Scientist: The target is a Rieske domain-containing protein from Bradyrhizobium, and the site mixes greasy side chains with charged ones along strands and loops. A binder has to cover the former while compensating polar groups for the water they lose. How does a nanobody manage both?

Target sequence: MVDDHLPGDSAGSHGLWFPVCDFKRLVDAGIVPVRVAGLDLVLMASEGGAFACERACPHEQADLAGGRVSGGRLFCPRHAASFYLTDGAVSSGWQIRPLRLYPVRVERGEVLIDAAALKSAGEG

Starting nanobody: QVQLVESGGGVVQPGRSLRLSCAASGFTEGIEAMGWYRQAPGKQRELVASIVKKYDRTNYADSVKGRFTISRDNSKNTMYLQMNSLKPEDTAVYYCATAKREIIDIGVYWGQGTQVTVSS

Structure prediction before any mutation:
Amino acid sequence: MVDDHLPGDSAGSHGLWFPVCDFKRLVDAGIVPVRVAGLDLVLMASEGGAFACERACPHEQADLAGGRVSGGRLFCPRHAASFYLTDGAVSSGWQIRPLRLYPVRVERGEVLIDAAALKSAGEG
Amino acid sequence: QVQLVESGGGVVQPGRSLRLSCAASGFTEGIEAMGWYRQAPGKQRELVASIVKKYDRTNYADSVKGRFTISRDNSKNTMYLQMNSLKPEDTAVYYCATAKREIIDIGVYWGQGTQVTVSS
């Protein structure tokens, strides 16, 4: 969710939803990099759901496509930092901004991303 | 490149109807999602209605359900928004948007907008 848009509709109910990946493929791969609207992102599967976030780690720009997902968290491949997939919050002991997340849905076996939401978040 | 041109906006009284059109031109192969957004003064741009080309899946903002209908014609290059029972709260600039599968990216393209004003 974009961090300064608290009131109103949920991110999942409004968007220009675009199919970006087969869900079974995402589950099998764990992490799939994609590029949408000029932004480099990663898709992830965790606990039966799908998630999307920025590809460059906020800490030192490590490539999160090389990370791993475990226990509802994305682990940076370079450092011990991890991020909760539900809200992007960083593990304790780190003073870095939360991981930027982007809304996704899974419908009829496909992962869909809100392509228009990326423009406003990517500007930020 | 894809270019989008909106038309059909105007000034109408509450309870009246308007039909917006969005004509896409240029390299339109790979357009898989299309939608209408609106932005009222002092507010954030919000989705009004969208259609995913696969299965013609439509989505609507709760505030317009039952009053607005998104459609596209057989040419696949033109999208419409039929706006019935218009309210002053529908006053906004309406933007057409598309998302297109490209070789390494998914491109998002926007029109310049058309003004809709609902007032007595």
């Amino acid at each position: 969710m974009v961090d300064d848009h608290l009131p109103g509709d949920s991110a999942g109910s409004h968007g220009l939803w675009f199919p970006v990946c087969d869900f079974k493929r995402l589950v099998d791969a764990g992490i799939v990099p994609v590029r949408v609207a000029g932004l480099d992102l990663v898709l992830m599967a965790s606990e039966g759901g799908a998630f999307a976030c920025e590809r460059a780690c906020p800490h030192e720009q490590a490539d999160l496509a090389g990370g791993r997902v475990s226990g509802g968290r994305l682990f940076c491949p370079r450092h011990a930092a991890s991020f909760y997939l539900t809200d992007g919050a960083v593990s304790s002991g780190w003073q870095i901004r939360p991981l930027r997340l982007y809304p996704v849905r899974v419908e009829r076996g496909e992962v869909l991303i809100d392509a228009a939401a990326l423009k406003s978040a990517g500007e930020g | 490149q894809v270019q989008l041109v909106e038309s059909g906006g105007g000034v109408v009284q509450p309870g009246r109807s308007l039909r917006l059109s969005c004509a896409a031109s240029g390299f339109t192969e790979g357009i898989e999602a299309m939608g209408w957004y609106r932005q009222a003064p002092g507010k954030q741009r919000e989705l009004v209605a969208s259609i995913v080309k696969k299965y013609d899946r439509t989505n609507y903002a709760d505030s317009v359900k039952g009053r607005f209908t998104i459609s596209r014609d057989n040419s696949k290059n033109t999208m419409y928004l039929q706006m019935n029972s218009l309210k002053p709260e529908d006053t906004a600039v309406y933007y057409c948007a598309t998302a297109k599968r490209e070789i390494i990216d998914i491109g998002v393209y926007w029109g310049q907008g058309t003004q809709v004003t609902v007032s007595s």

Colleague: Every structure and every verdict here comes from computation, and none from a measured affinity. Each variant is compared with the baseline, the best design so far. Residues are numbered sequentially along each chain, not by an antibody scheme.

Scientist: Is the target expected to be bound less tightly after I104S?

Colleague: No, more tightly, by prediction, so this becomes the baseline. Ile104 in the binder's CDR3 only grazes target Arg35, and serine does the same. The contacts don't explain the gain.

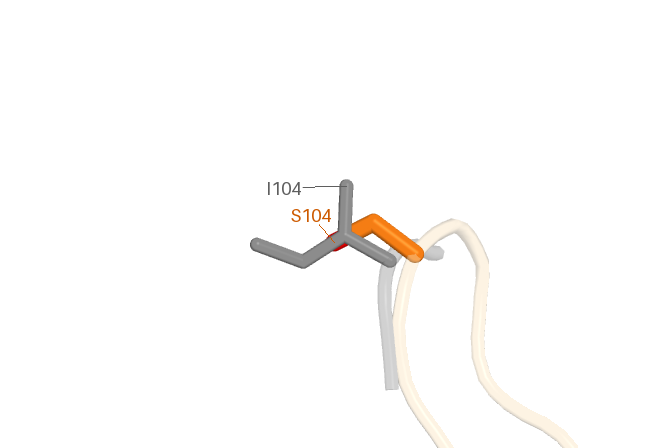
I104S, with no target residue near enough to draw; close-ups show the old side chain in gray, the new one in orange and any target residues in blue. These views use one predicted model apiece and draw its polar contacts as dashes; the description keeps to bonds found in a majority of the models.

Scientist: Is A33T+S104D a predicted gain in affinity?

Colleague: Yes, predicted affinity improves, and both mutations are kept. In CDR1, Ala33 rests against target Leu16. Threonine keeps that contact, reaches target Trp17 and hydrogen-bonds to its backbone. Binder Tyr55 also gains a hydrogen bond to target Glu110, while Asp104 still only brushes target Arg35. Threonine looks the likelier contributor, but this pair alone can't establish that.

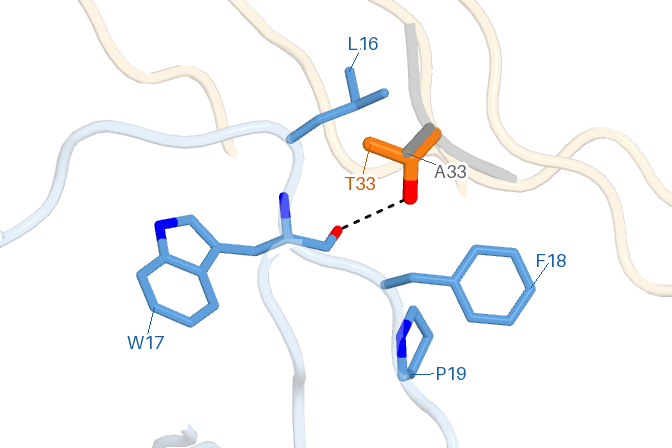
A33T beside target Leu16, Trp17, Phe18 and Pro19.

Scientist: Does I106T weaken the modelled interaction?

Colleague: Yes, it weakens it in the model, so Ile106 stays. This CDR3 residue lies against target Phe18, Val20 and Val36, while its backbone pairs with that of target Arg35 and Ala37. Threonine preserves the pairing but loses Val20. A smaller, more polar side chain probably suits this greasy patch less well, even though binder Asp105 gains a salt bridge to target Arg35.

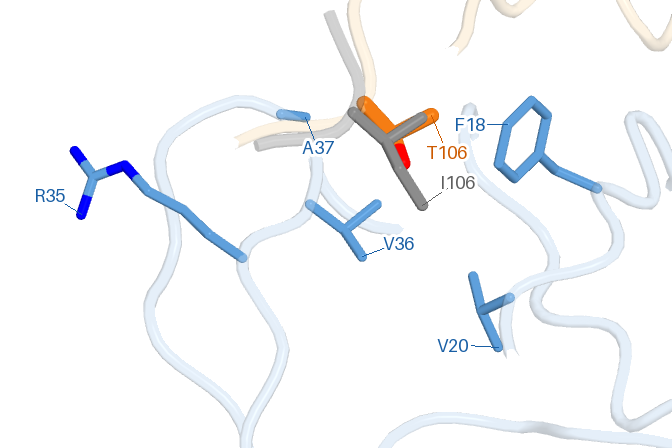
I106T with target Phe18, Val20, Arg35, Val36 and Ala37.

Scientist: True or false: R57N strengthens predicted binding.

Colleague: False; predicted binding is essentially unchanged, and the baseline stands. Arg57 in CDR2 forms a salt bridge with target Glu107. Asparagine hydrogen-bonds to that glutamate and leans on target Arg108, apparently an even trade.

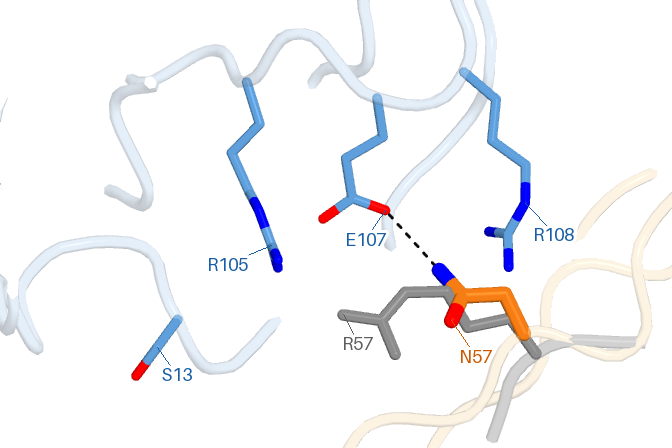
R57N near target Ser13, Arg105, Glu107 and Arg108.

Scientist: Is the D104W+I106R variant computed to bind more tightly than the baseline?

Colleague: No, the prediction is far weaker binding, and neither mutation is kept. Neither new CDR3 residue can be placed reliably, so there are no new contacts to read. Putting a charge where Ile106 meets hydrophobic target residues is a plausible cause, but the bulky tryptophan could contribute too.

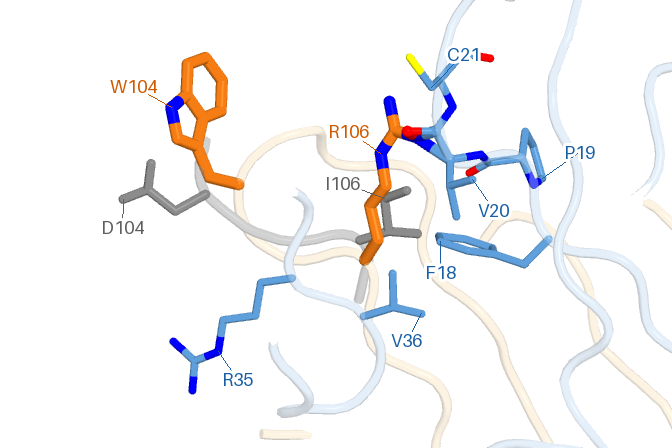
D104W+I106R with target Phe18, Pro19, Val20, Cys21, Arg35 and Val36.

Scientist: Would ordering Y55L be expected to give me a better binder than I have now?

Colleague: Yes, a better one by prediction, and it becomes the baseline. Tyr55 in CDR2 touches target Arg108 and hydrogen-bonds to target Glu110. Leucine gives up that bond but nestles against target Glu107, Arg108 and Leu112, with a backbone hydrogen bond to Arg108. Binder Glu32 and Lys54 also settle onto target Pro19, and Lys54 onto Glu110. The more compact side chain may let the surfaces fit more closely.

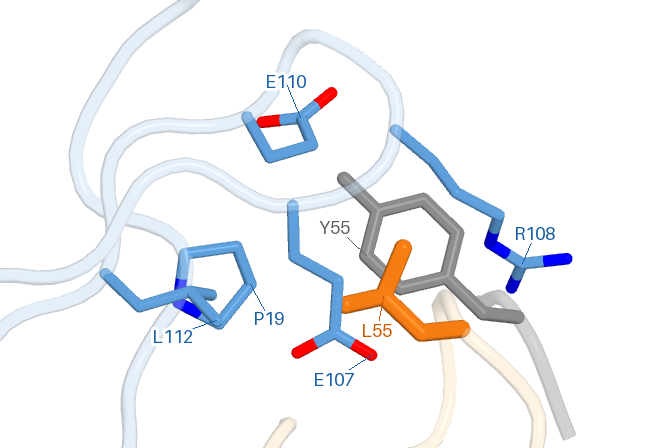
Y55L among target Pro19, Glu107, Arg108, Glu110 and Leu112.

Scientist: Will the target be held less tightly in the model after T33A?

Colleague: Yes, less tightly in the model, so Thr33 stays. Alanine touches target Leu16 and Phe18 but gives up both the packing and the backbone hydrogen bond with target Trp17. Binder Arg101 also loses its bond to the backbone of target Val20. This reversal isolates position 33 and supports a contribution from threonine itself.

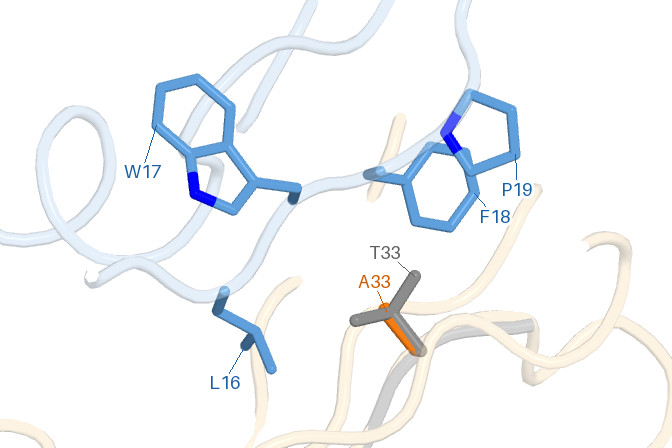
T33A beside target Leu16, Trp17, Phe18 and Pro19.

Scientist: Does R57T count as a gain in computed affinity?

Colleague: No, computed affinity is about the same, and Arg57 remains. The binder's arginine pairs with target Glu107 but also sits near the positive charge of target Arg105. Threonine merely skims target Arg108. Losing an attraction and a repulsion together may roughly cancel.

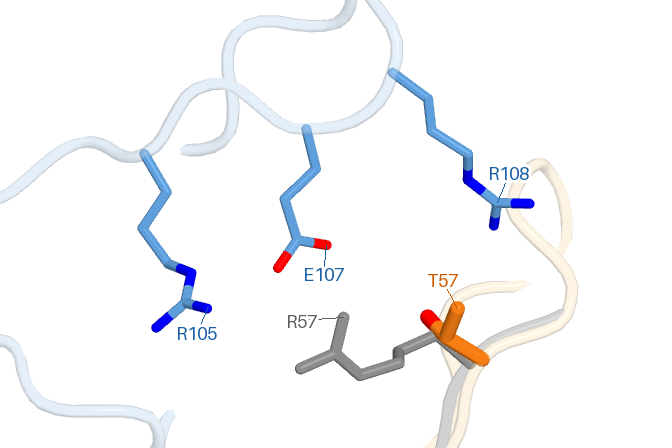
R57T near target Arg105, Glu107 and Arg108.

Scientist: Does D105E weaken the predicted interaction?

Colleague: No, the predicted interaction is essentially unaffected, and Asp105 is retained. In CDR3, it lies against target Arg35 and hydrogen-bonds to the backbone of target Val36, Ala37 and Gly38. The longer glutamate keeps only the Gly38 bond among these but adds a salt bridge to Arg35, which may compensate.

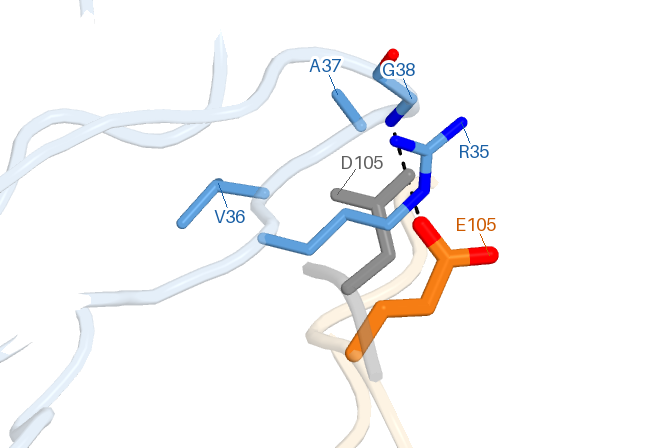
D105E with target Arg35, Val36, Ala37 and Gly38.

Scientist: True or false: I106Q strengthens modelled binding.

Colleague: False; modelled binding gets far weaker, and the baseline holds. Glutamine finds no stable contact in place of isoleucine's packing and backbone pairing, and the binder shifts. Its Ile103 now touches target Val36, but its Tyr37 loses a hydrogen bond to the backbone of target Leu16, and its Arg101 loses those to target Pro19 and Val20. A polar amide seems unable to anchor the loop on this hydrophobic patch.

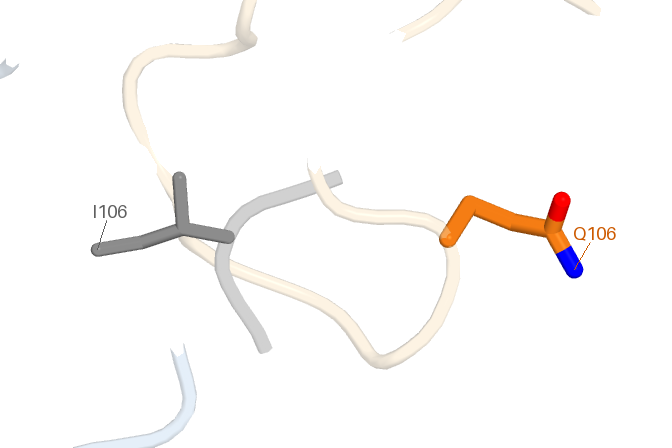
I106Q, with the old binder laid onto the new pose and no target residue near enough to draw.

Scientist: Is the K100G+I106W variant predicted to bind more tightly than the baseline?

Colleague: No, far less tightly by prediction, so it is set aside. In CDR3, tryptophan keeps isoleucine's partners, and glycine loses only lysine's glancing touch on target Phe18. Elsewhere, binder Thr33 gains target Phe18 and binder Asp105 packs against target Val36, but binder Glu32, Ser50 and Val52 lose contacts with target Phe18, Gly15 and Trp17, respectively. The large ring may disturb the fit, or glycine may loosen the loop; their effects can't be separated.

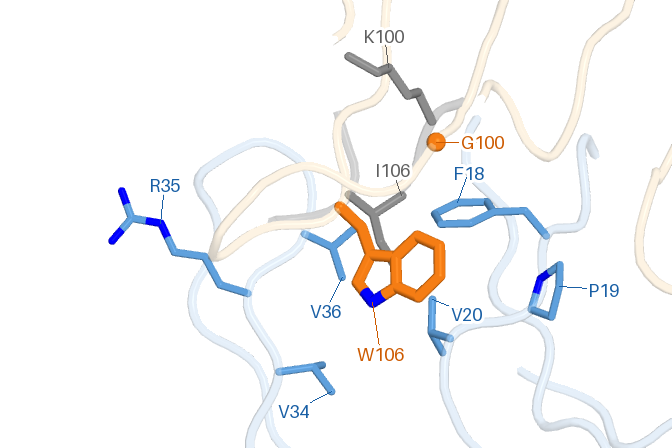
K100G+I106W with target Phe18, Pro19, Val20, Val34, Arg35 and Val36.

Scientist: If I order I106M, should I expect a better binder?

Colleague: No, expect a worse one, so isoleucine stays. Methionine retains the backbone pairing and the contacts with target Phe18 and Val36, but trades target Val20 for Ala115. Binder Arg101 also loses its hydrogen bond to the Val20 backbone. Being hydrophobic seems insufficient here, and isoleucine's branched shape probably matters.

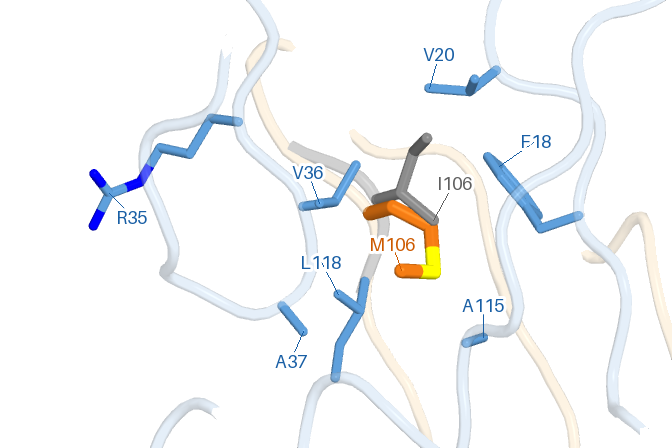
I106M among target Phe18, Val20, Arg35, Val36, Ala37, Ala115 and Leu118.

Scientist: Is the target predicted to be bound less tightly after D104Q?

Colleague: No, about equally tightly by prediction, and Asp104 remains. Both residues make only passing contact with target Arg35, which suggests that the negative charge at this binder position matters little.

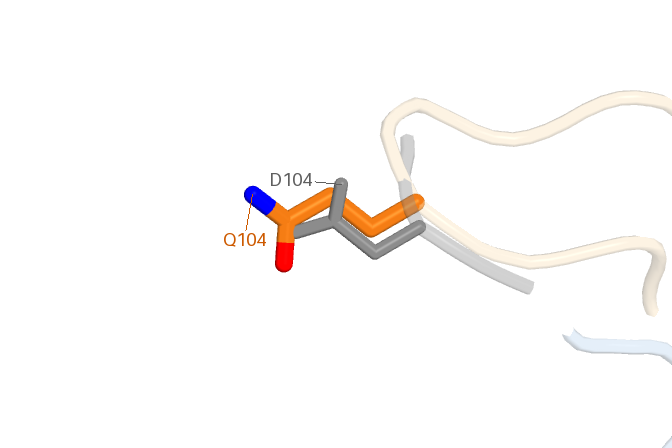
D104Q, with no target residue near enough to draw.

Scientist: Is T33G a gain-of-affinity mutation in the model?

Colleague: No, it sharply reduces modelled affinity and is dropped. Glycine loses threonine's hold on target Trp17 and scarcely reaches target Leu16 and Phe18. Binder Glu32, Tyr37 and Leu55 also lose packing against target Pro19, Leu16 and Arg108, respectively. Since alanine costs less, both filling this space and restraining the CDR1 backbone may help.

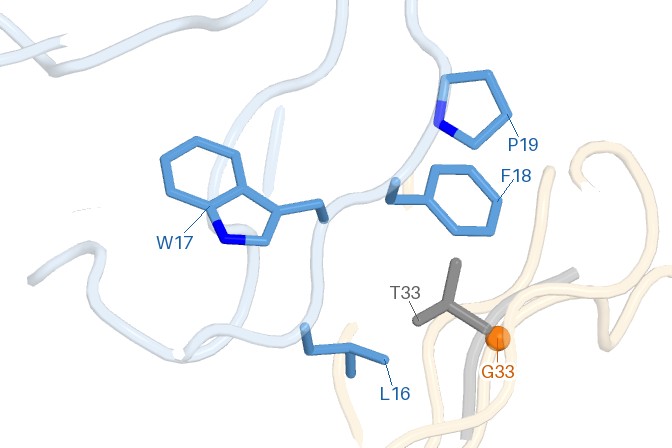
T33G beside target Leu16, Trp17, Phe18 and Pro19.

Scientist: True or false: S50N+A99V strengthens computed binding.

Colleague: False; computed binding gets much weaker, and neither is kept. In CDR2, asparagine preserves serine's hydrogen bond to the backbone of target Gly15. In CDR3, valine adds target Leu16 and Ala115 to alanine's contact with target Phe18, yet binder Val52 comes off target Trp17. Extra bulk at either position may prop the surfaces apart, though the contacts hardly explain so large a loss.

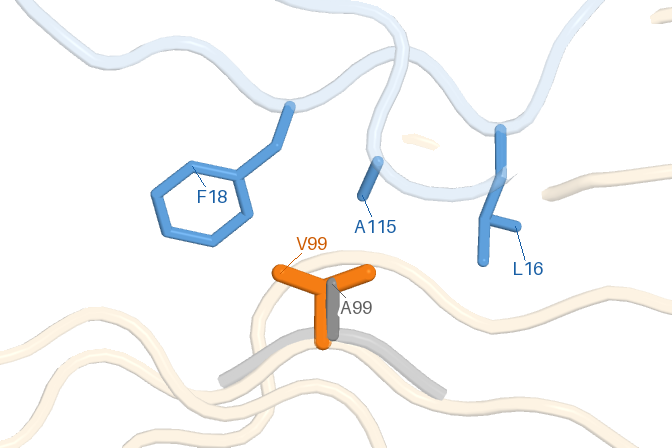
A99V with target Leu16, Phe18 and Ala115.

Scientist: Would ordering S50D+I106T give me a better predicted binder?

Colleague: No, a worse one by prediction, so the baseline stands. Asp50 loses serine's bond to target Gly15 and only brushes that residue and target Trp17, while Thr106 again misses target Val20. Binder Tyr37 moves its hydrogen bond from the backbone of target Leu16 to Gly15. Binder Leu47 and Val52 lose target Gly15 and Trp17, respectively, and binder Arg57 gains target Arg108. I106T alone is unfavorable on an earlier baseline, so aspartate's share is unclear.

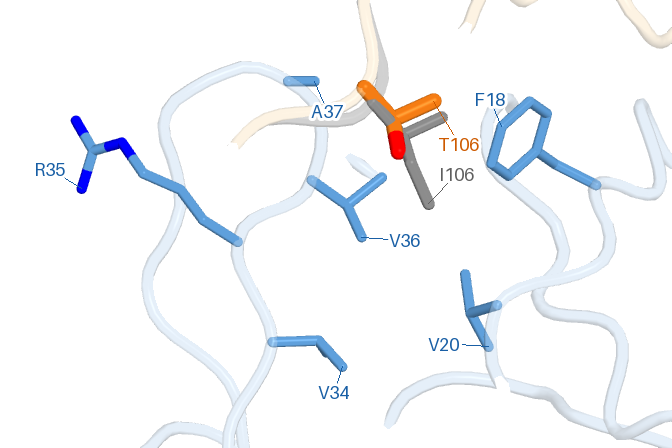
I106T with target Phe18, Val20, Val34, Arg35, Val36 and Ala37.

Scientist: Which design ranks highest overall?

Colleague: The one carrying A33T+Y55L+I104D relative to the start. It is predicted to bind far better than the starting nanobody, with moderate confidence in the modelled interface.

Its sequence: QVQLVESGGGVVQPGRSLRLSCAASGFTEGIETMGWYRQAPGKQRELVASIVKKLDRTNYADSVKGRFTISRDNSKNTMYLQMNSLKPEDTAVYYCATAKREIDDIGVYWGQGTQVTVSS

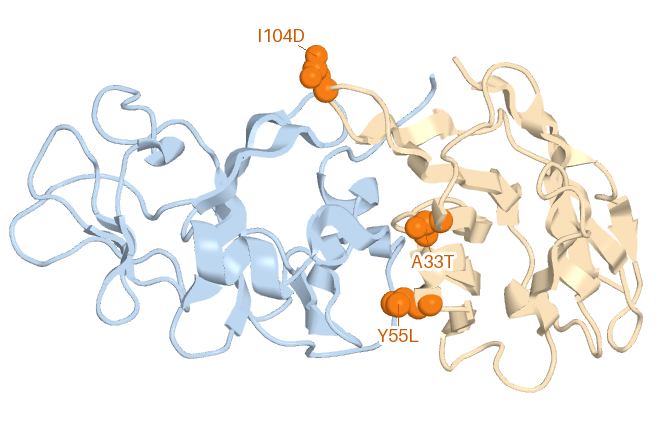
The final complex, with the target in pale blue, the binder in pale orange and side chains that differ from the start as orange spheres.

Scientist: So what does this target want from a binder?

Colleague: The predictions favor snug packing alongside hydrogen bonds to the target's backbone. That means binder Ile106 on the patch of target Phe18, Val20 and Val36; binder Thr33, small and able to hydrogen-bond, at target Leu16 and Trp17; and a compact hydrophobic binder Leu55 by target Glu107, Arg108 and Leu112. The binder's Tyr37, Ser50, Arg101 and Asp105 supply further bonds to the target's backbone.

On the binder, they favor a polar residue at 104 and tolerate either acid at 105 and arginine, asparagine or threonine at 57. They disfavor shrinking Thr33 or replacing Ile106 with a polar residue or flexible methionine. Charge or bulk at 106, glycine at 100 and larger residues at 50 and 99 also look best avoided, though that evidence comes only from paired mutations.